# Fitting a nanobody to an Actinomycetes ATPase

How does a binder grip a surface that offers almost no charge to pair with? This site on an ATPase from Actinomycetes is built largely from leucine, valine, alanine, glycine and proline. A partner has mostly nonpolar contours and exposed backbone to work with.

The target sequence, possibly a single domain: MGTVAAIGTRTGVCGLALAGVDVLVAEDPDAVRRAWRTLPATVALVLLTPEAAEALGDAVTAPATDRPLTVVLPS

The starting nanobody: QLQLVESGGGLVQAGGSLRLSCTASGSTDLMGWFRQGPGKEREFVASITTSDGNTYYVDSVKGRFTISRDNAKNTLYLQMNSLKSEDTAVYYCAALSYRGGVYFFHWGKGTRVTVSS

Co-folded model of the target and the binder:
């Protein structure tokens, strides 16, 4: 149970697990949206691959006080 | 191998200020600060994106803490003002780097901040 999670393709996010980031592999938009819905309340920061950020859209990734902060991983 | 070296931790009285520094040995794409207080899980504090300088803060530190980066020195800062006892923690520098098509998340060893009344 960590405060940092990552959502994206296996190859894009797999190395983050070695640093203690909670990695949720999601290879398509529906998988990304499911991963987002399953995030524990303890997660404060979500790292998103560009594809994952696009799947979630601005309504989800925009800053808001009632959800975790998101950062789009550079490509 | 990316290395992160923190400094600036110490003992400070409530209401005081402290500035943390973290120097990275190589390129980063995202840098930030996390902290772990007594009996607590490690929590996010603040981050800054290297390319555009966008910053993010946890609500409990907004208005009191400022994250910044000196690109020439490859150094991350956290200016902590109006410190409270609940800010007592080991503060960890963290960085994200991209290499060979894969993202890597790196942690520093941490620097202790103790806020006394």
């Amino acid at each position: 149970m960590g405060t940092v999670a990552a959502i994206g393709t296996r190859t894009g996010v797999c190395g983050l697990a070695l640093a203690g980031v909670d990695v949720l592999v999601a290879e398509d938009p529906d998988a990304v949206r499911r991963a987002w819905r399953t995030l524990p309340a303890t997660v404060a920061l979500v790292l998103l691959t560009p594809e994952a950020a696009e799947a979630l859209g601005d309504a989800v990734t925009a800053p808001a006080t009632d959800r975790p902060l998101t950062v789009v991983l550079p490509s | 191998q990316l290395q992160l070296v923190e400094s600036g931790g110490g003992l400070v009285q409530a209401g005081g200020s402290l500035r943390l520094s973290c120097t990275a040995s190589g390129s980063t794409d995202l840098m930030g600060w996390f902290r772990q207080g007594p009996g607590k899980e490690r929590e996010f504090v603040a981050s800054i994106t290297t390319s555009d300088g966008n910053t993010y803060y946890v609500d409990s530190v907004k208005g009191r803490f400022t994250i910044s980066r000196d690109n020439a020195k490859n150094t991350l800062y956290l200016q902590m003002n109006s410190l409270k006892s609940e800010d007592t923690a080991v503060y960890y520098c963290a960085a994200l780097s991209y290499r060979g098509g894969v993202y890597f998340f790196h942690w520093g060893k941490g620097t202790r901040v103790t806020v006394s009344s």

Every structure and binding effect described here comes from computation rather than measurement. Residues are numbered sequentially along each chain, not by an antibody convention.

At the start, the binder's third variable loop, CDR3, meets a target helix carrying G12, L16 and A19, along with the target's tail at L73 and P74. Binder framework residues F34, F44 and Y56 rest on the target's strands. Each trial mutates the parent sequence, meaning the best binder so far, and is compared with it.

## Trial 1: F104M

Q: Does F104M render the binder less effective at binding the target?

A: No, it is predicted to be about equally effective. F104, in CDR3, only grazes target L16. The variant cannot be placed reliably, so methionine's contacts are unknown. The parent sequence keeps F104.

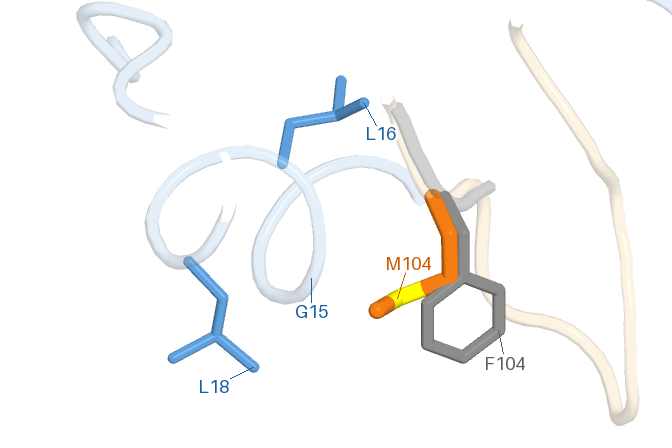
F104M beside target G15, L16 and L18, with the old side chain gray, the new one orange and target residues blue. Throughout, dashed lines are the polar contacts of just the one model drawn; only those that persist from model to model count as bonds in the text.

## Trial 2: F105M

Q: What is the expected binding outcome of F105M?

A: Probably improved binding. In CDR3, F105 lies against target L16, A19, V21 and L47, whereas methionine keeps only A19. A flexible chain may settle beside the helix more comfortably than a rigid ring, despite touching less. F105M is carried forward.

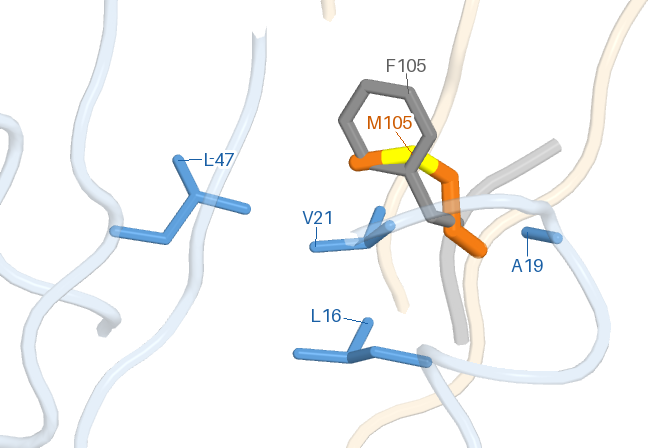
F105M with target L16, A19, V21 and L47.

## Trial 3: Y98K

Q: Should I prioritize Y98K when choosing which binders to make?

A: No, deprioritize it; predicted binding falls. Y98 in CDR3 rests on target S75, while lysine only skims P74 and S75. Losing the ring's broad face may cost more than binder F104 gains by meeting target G15. Y98 stays.

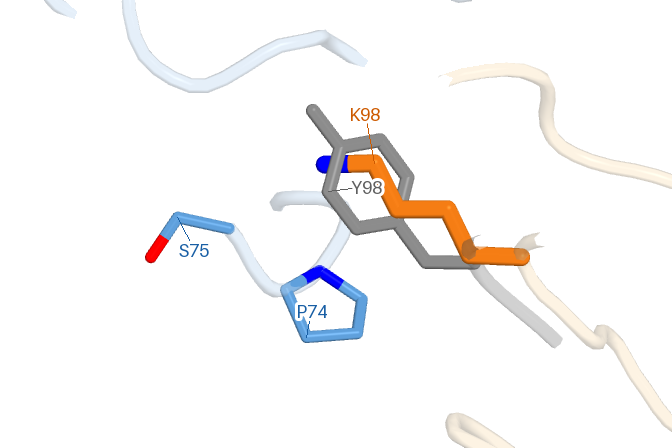
Y98K near target P74 and S75.

## Trial 4: M105Y

Q: Up, down, or flat: how does M105Y affect binding?

A: Down, by prediction. Tyrosine reaches beyond target A19 to L16, V21 and L47, just as phenylalanine does. Both rings trail methionine, suggesting that wider contact here is not a better fit. M105 stays.

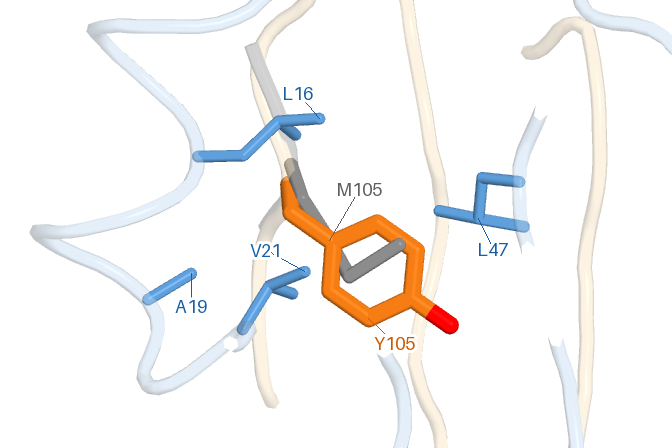
M105Y with target L16, A19, V21 and L47.

## Trial 5: L96I

Q: Is the L96I variant a weaker or stronger partner for the target?

A: Much stronger, the prediction says. Both isomers contact target L73 from the start of CDR3, and binder F104 now meets target G15. Isoleucine branches closer to the backbone and may steady the loop, though the contacts hardly explain so large a gain. L96I joins the parent sequence.

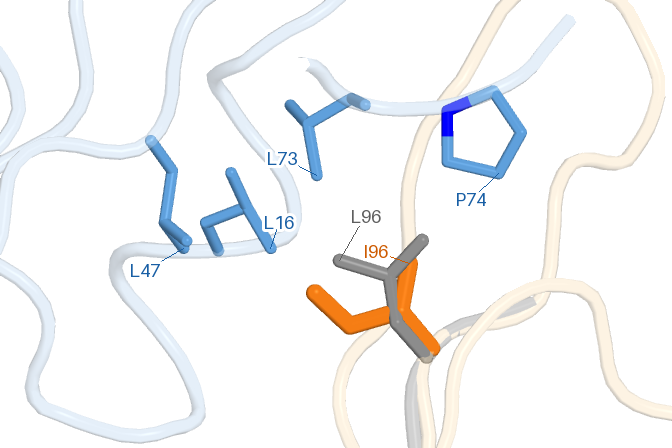
L96I among target L16, L47, L73 and P74.

## Trial 6: T49L

Q: Is the T49L variant a stronger binder?

A: No, it is predicted to be far weaker. Binder position 49, in CDR2, touches target P74 with either residue. However, binder L30 loses target P74 and binder F34 loses target L45, so the larger leucine may nudge the interface out of place. The mutation is set aside.

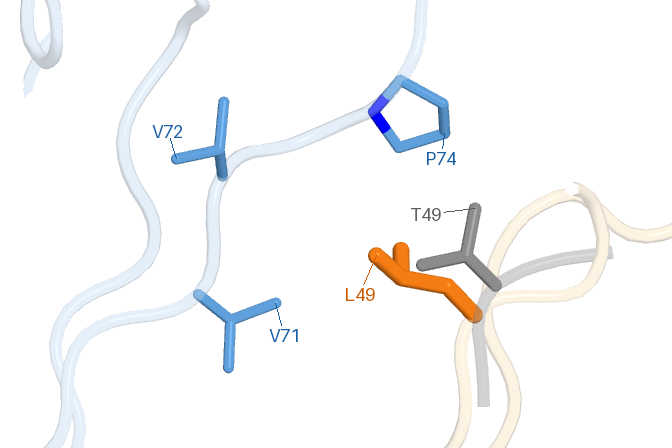
Binder T49L beside target V71, V72 and P74.

## Trial 7: Y103F

Q: Does Y103F make the binder less effective?

A: Yes, far less effective in the model. Y103, in CDR3, nestles against target G12, L16, L73 and P74, and its hydroxyl hydrogen-bonds to the P74 backbone. Phenylalanine keeps a backbone bond to target G12 but has no hydroxyl. The pose shifts, leaving the ring against target V13, L16, L47, T49 and L73. New hydrogen bonds to target G2 and S75 apparently cannot compensate. Y103 stays.

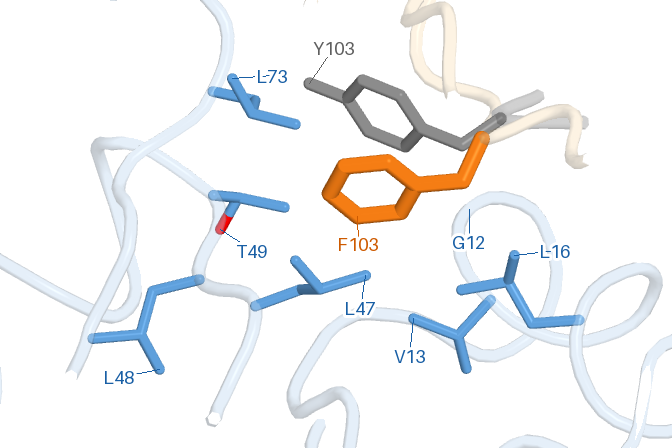
Y103F with target G12, V13, L16, L47, T49 and L73.

## Trial 8: Y103W

Q: What binding outcome is expected from Y103W?

A: Probably greatly diminished binding. Tryptophan covers the same target residues as tyrosine and adds a backbone bond to L16, but the bond to P74 disappears. Binder L30 and Y98 also lose their contacts with the target's tail. Aromatic bulk seems no substitute for the hydroxyl, and Y103 remains.

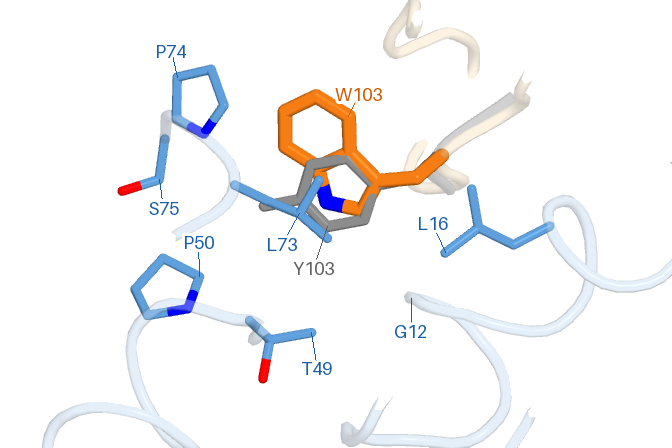
Y103W amid target G12, L16, L73, P74 and S75.

## Trial 9: V102I

Q: Does V102I deserve priority among binders to make?

A: Not particularly; predicted binding is about unchanged. V102, in CDR3, brushes target T11, G12, C14 and G15. The longer isoleucine settles on T11, and binder Y103 gains target T49, without evident benefit. The parent sequence stands.

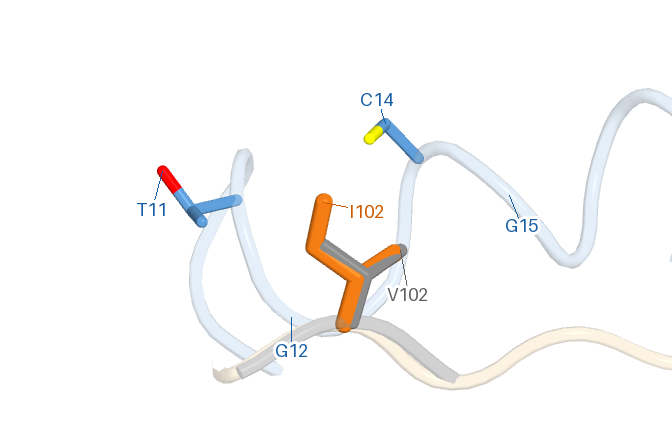
V102I beside target T11, G12, C14 and G15.

## Trial 10: G101H

Q: Up, down, or flat: what does G101H do to binding?

A: Flat, as computed. Glycine and histidine alike only graze target T11 and G12, so this CDR3 position probably has spare room and little to grip. G101 is kept.

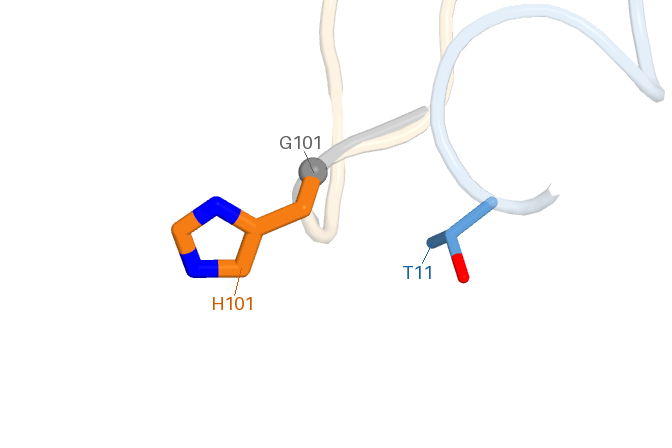
G101H near target T11.

## Trial 11: Y103I

Q: Is the Y103I variant a weaker or stronger partner?

A: Far weaker, it appears from the prediction. No dependable pose emerges. Isoleucine has neither tyrosine's reach between the target's helix and tail nor a hydroxyl for target P74, which plausibly explains the loss. Y103 stays.

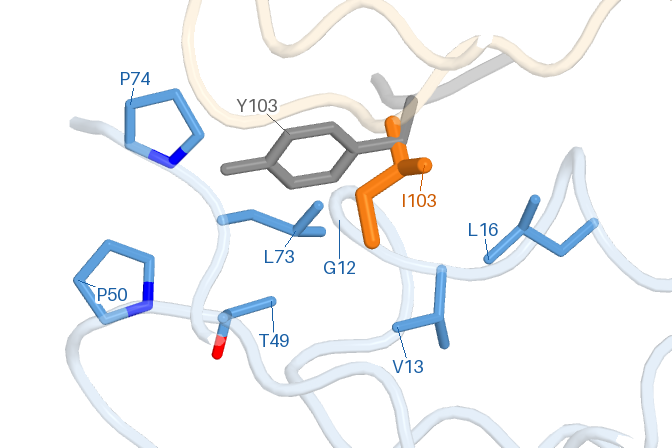
Y103I with target G12, L16, L73 and P74.

## Trial 12: I96L, V102I and Y103G

Q: Is the variant with I96L, V102I and Y103G a stronger binder?

A: No, it is expected to be far weaker, and its placement is uncertain. V102I alone is neutral, but I96L undoes a large gain beside target L73, and Y103G removes the side chain that bonds to target P74. Either or both could be responsible. None is kept.

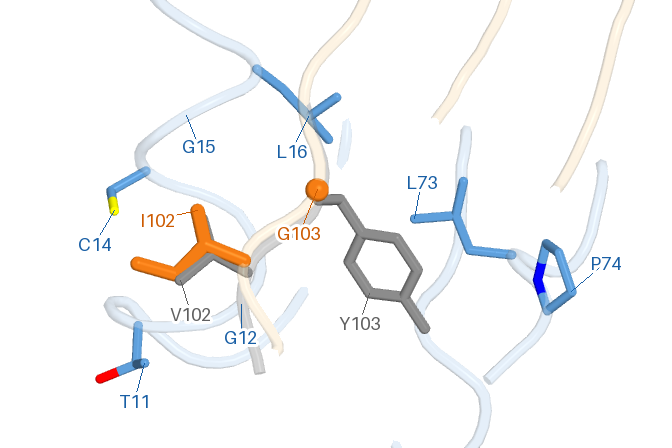
Y103G and V102I laid onto the parent's pose, near target T11, G12, L16, L73 and P74.

## Trial 13: L30Y

Q: Does L30Y render the binder less effective?

A: Yes, it is predicted to be much less effective. In CDR1, both leucine and tyrosine lie against target V71 and P74, and binder Y103 even gains target T49. The contacts do not explain the drop. L30Y is discarded.

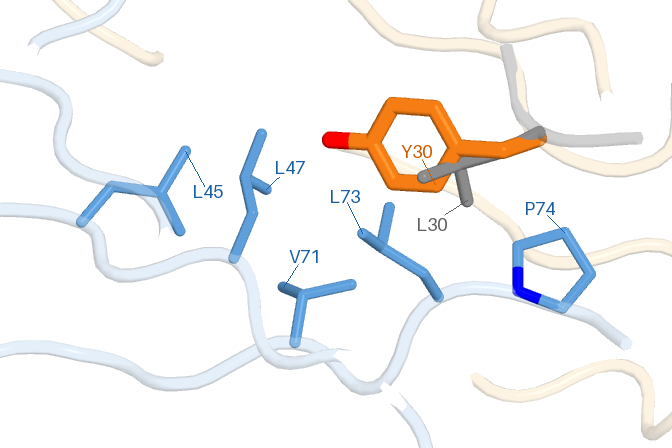
L30Y among target L45, L47, V71, L73 and P74.

## Trial 14: I96V

Q: What is the expected binding outcome of I96V?

A: Probably diminished binding. Valine still touches target L73, and binder Y103 picks up target T49. Valine shares isoleucine's branching and leucine shares its size, yet both fare worse, so this nonpolar spot seems to want the two features together. I96 stays.

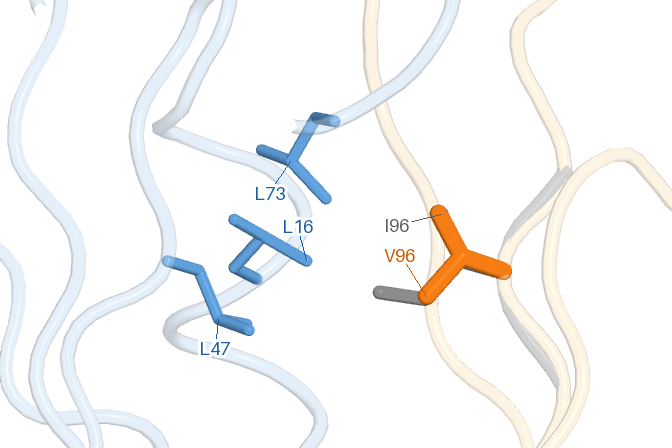
I96V with target L16, L47 and L73.

## Trial 15: F104G

Q: Should I prioritize F104G?

A: No; computed binding falls. In the parent sequence, F104 covers target G15, whose lack of a side chain leaves the helix open to a ring. The new glycine barely reaches target L16 and may also loosen CDR3. Methionine's earlier neutrality hints that having a side chain matters more than aromaticity. F104 stays.

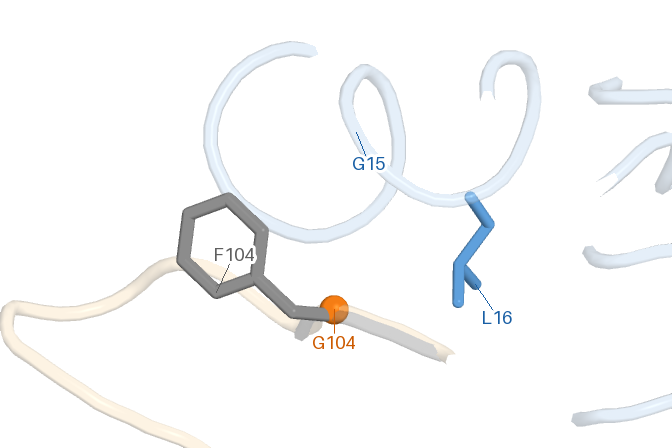
F104G beside target G15 and L16.

## Trial 16: Y56I, Y98H and F104I

Q: Up, down, or flat: how do Y56I, Y98H and F104I together affect binding?

A: Flat, in the model. Isoleucine at 56 keeps target V71 and adds L69, while H98 and I104 draw back from target S75 and G15. Other contacts with target P74 and L45 are lost. Gains and losses may cancel, but their shares cannot be separated. The parent sequence is unchanged.

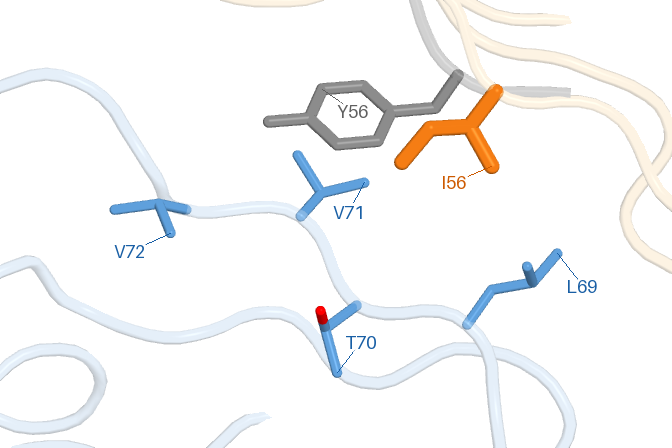
Y56I against target L69, T70, V71 and V72.

## Trial 17: D29I, L30W and T49L

Q: Do D29I, L30W and T49L make a weaker or stronger partner for the target?

A: Stronger, the prediction suggests. In CDR1, charged D29 hardly reaches target P74, whereas nonpolar isoleucine rests on it. Binder position 30 moves from target V71 and P74 to L73, and binder position 49 moves from P74 to V71. Binder I96 gains target L16, and Y103 gains a hydrogen bond to the target's L73 backbone, although framework contacts with target L45 and T3 disappear.

T49L alone is strongly unfavorable, so context matters: perhaps leucine takes the place on V71 that position 30 vacates. No single mutation can claim the credit, and all three are carried forward.

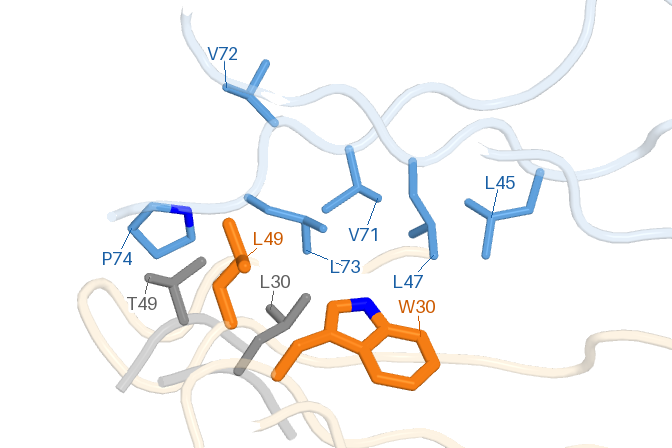
L30W and T49L with target L45, L47, V71, L73 and P74.

## Trial 18: L49F, Y98F and F104A

Q: Is the variant with L49F, Y98F and F104A a stronger binder?

A: No, it is modelled as far weaker. The original residues touch target V71, S75 and G15, respectively, but the variant has no trustworthy pose. Added bulk at 49, a missing hydroxyl at 98 or a shortened side chain at 104 could each contribute. None is adopted.

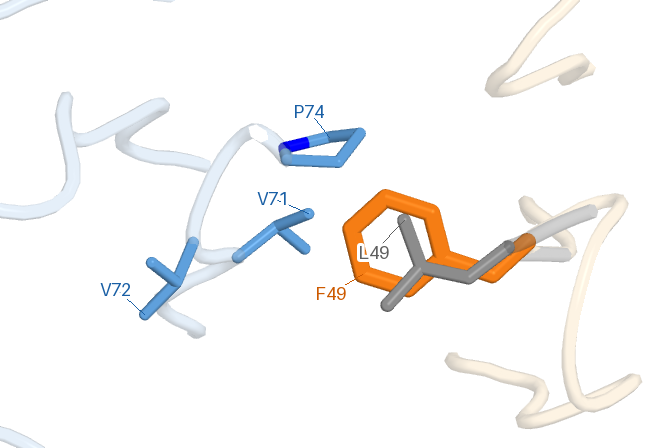
L49F near target V71, V72 and P74.

## Trial 19: M105F

Q: Does M105F leave the binder less effective?

A: Yes, less effective by prediction. Methionine here contacts target A19 and V21, and phenylalanine adds L16. Meanwhile, binder I96 trades target L16 for L47, and binder W30 loses target L73. The ring may compete with its neighbors for space. M105 stays.

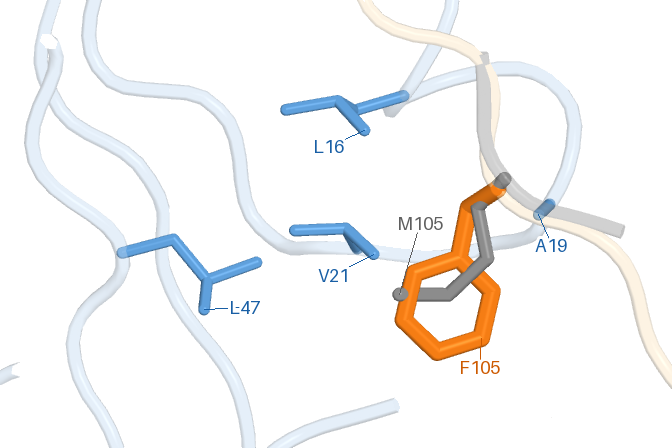
M105F with target L16, A19, V21 and L47.

## What this target wants

The best design comes from trial 17 and carries D29I, L30W, T49L, L96I and F105M. It is predicted to bind far better than the starting nanobody, through a confidently modelled interface.

Its sequence: QLQLVESGGGLVQAGGSLRLSCTASGSTIWMGWFRQGPGKEREFVASILTSDGNTYYVDSVKGRFTISRDNAKNTLYLQMNSLKSEDTAVYYCAAISYRGGVYFMHWGKGTRVTVSS

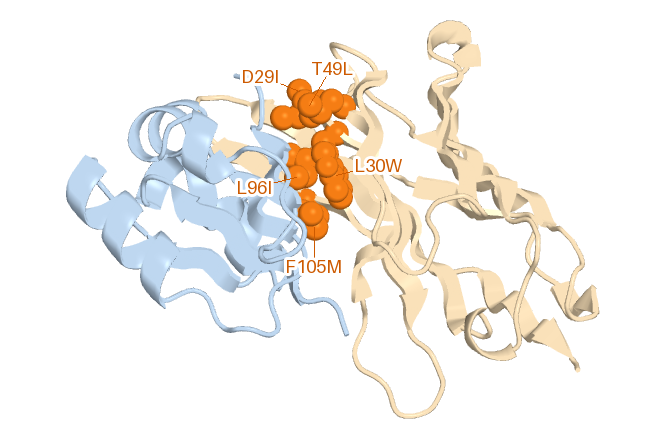
The final complex, with the target pale blue, the binder pale orange and side chains changed from the start as orange spheres.

The predictions favor tyrosine at binder position 103 above every replacement tried. Its ring bridges the target's helix and tail, its backbone bonds to target G12 and L16, and its hydroxyl bonds to the backbone of target L73 and P74. Nearby, they favor isoleucine at 96 against target L16 and L73, flexible methionine at 105 against target A19 and V21, a substantial side chain at 104 over target G15, and tyrosine at 98 beside target S75.

Binder I29, W30 and L49 are favored as a nonpolar set covering target P74, L73 and V71. Binder F34, F44 and Y56 rest on the strands and W107 bonds to the target's A19 backbone, though none is tested alone. Positions 101 and 102 tolerate the mutations tried without benefit.

The predictions argue against replacing Y103, and against phenylalanine or tyrosine at 105, leucine or valine at 96, lysine at 98, glycine at 104, and L30Y or T49L alone. On this surface they favor side chains that fit together over those that simply touch more of the target.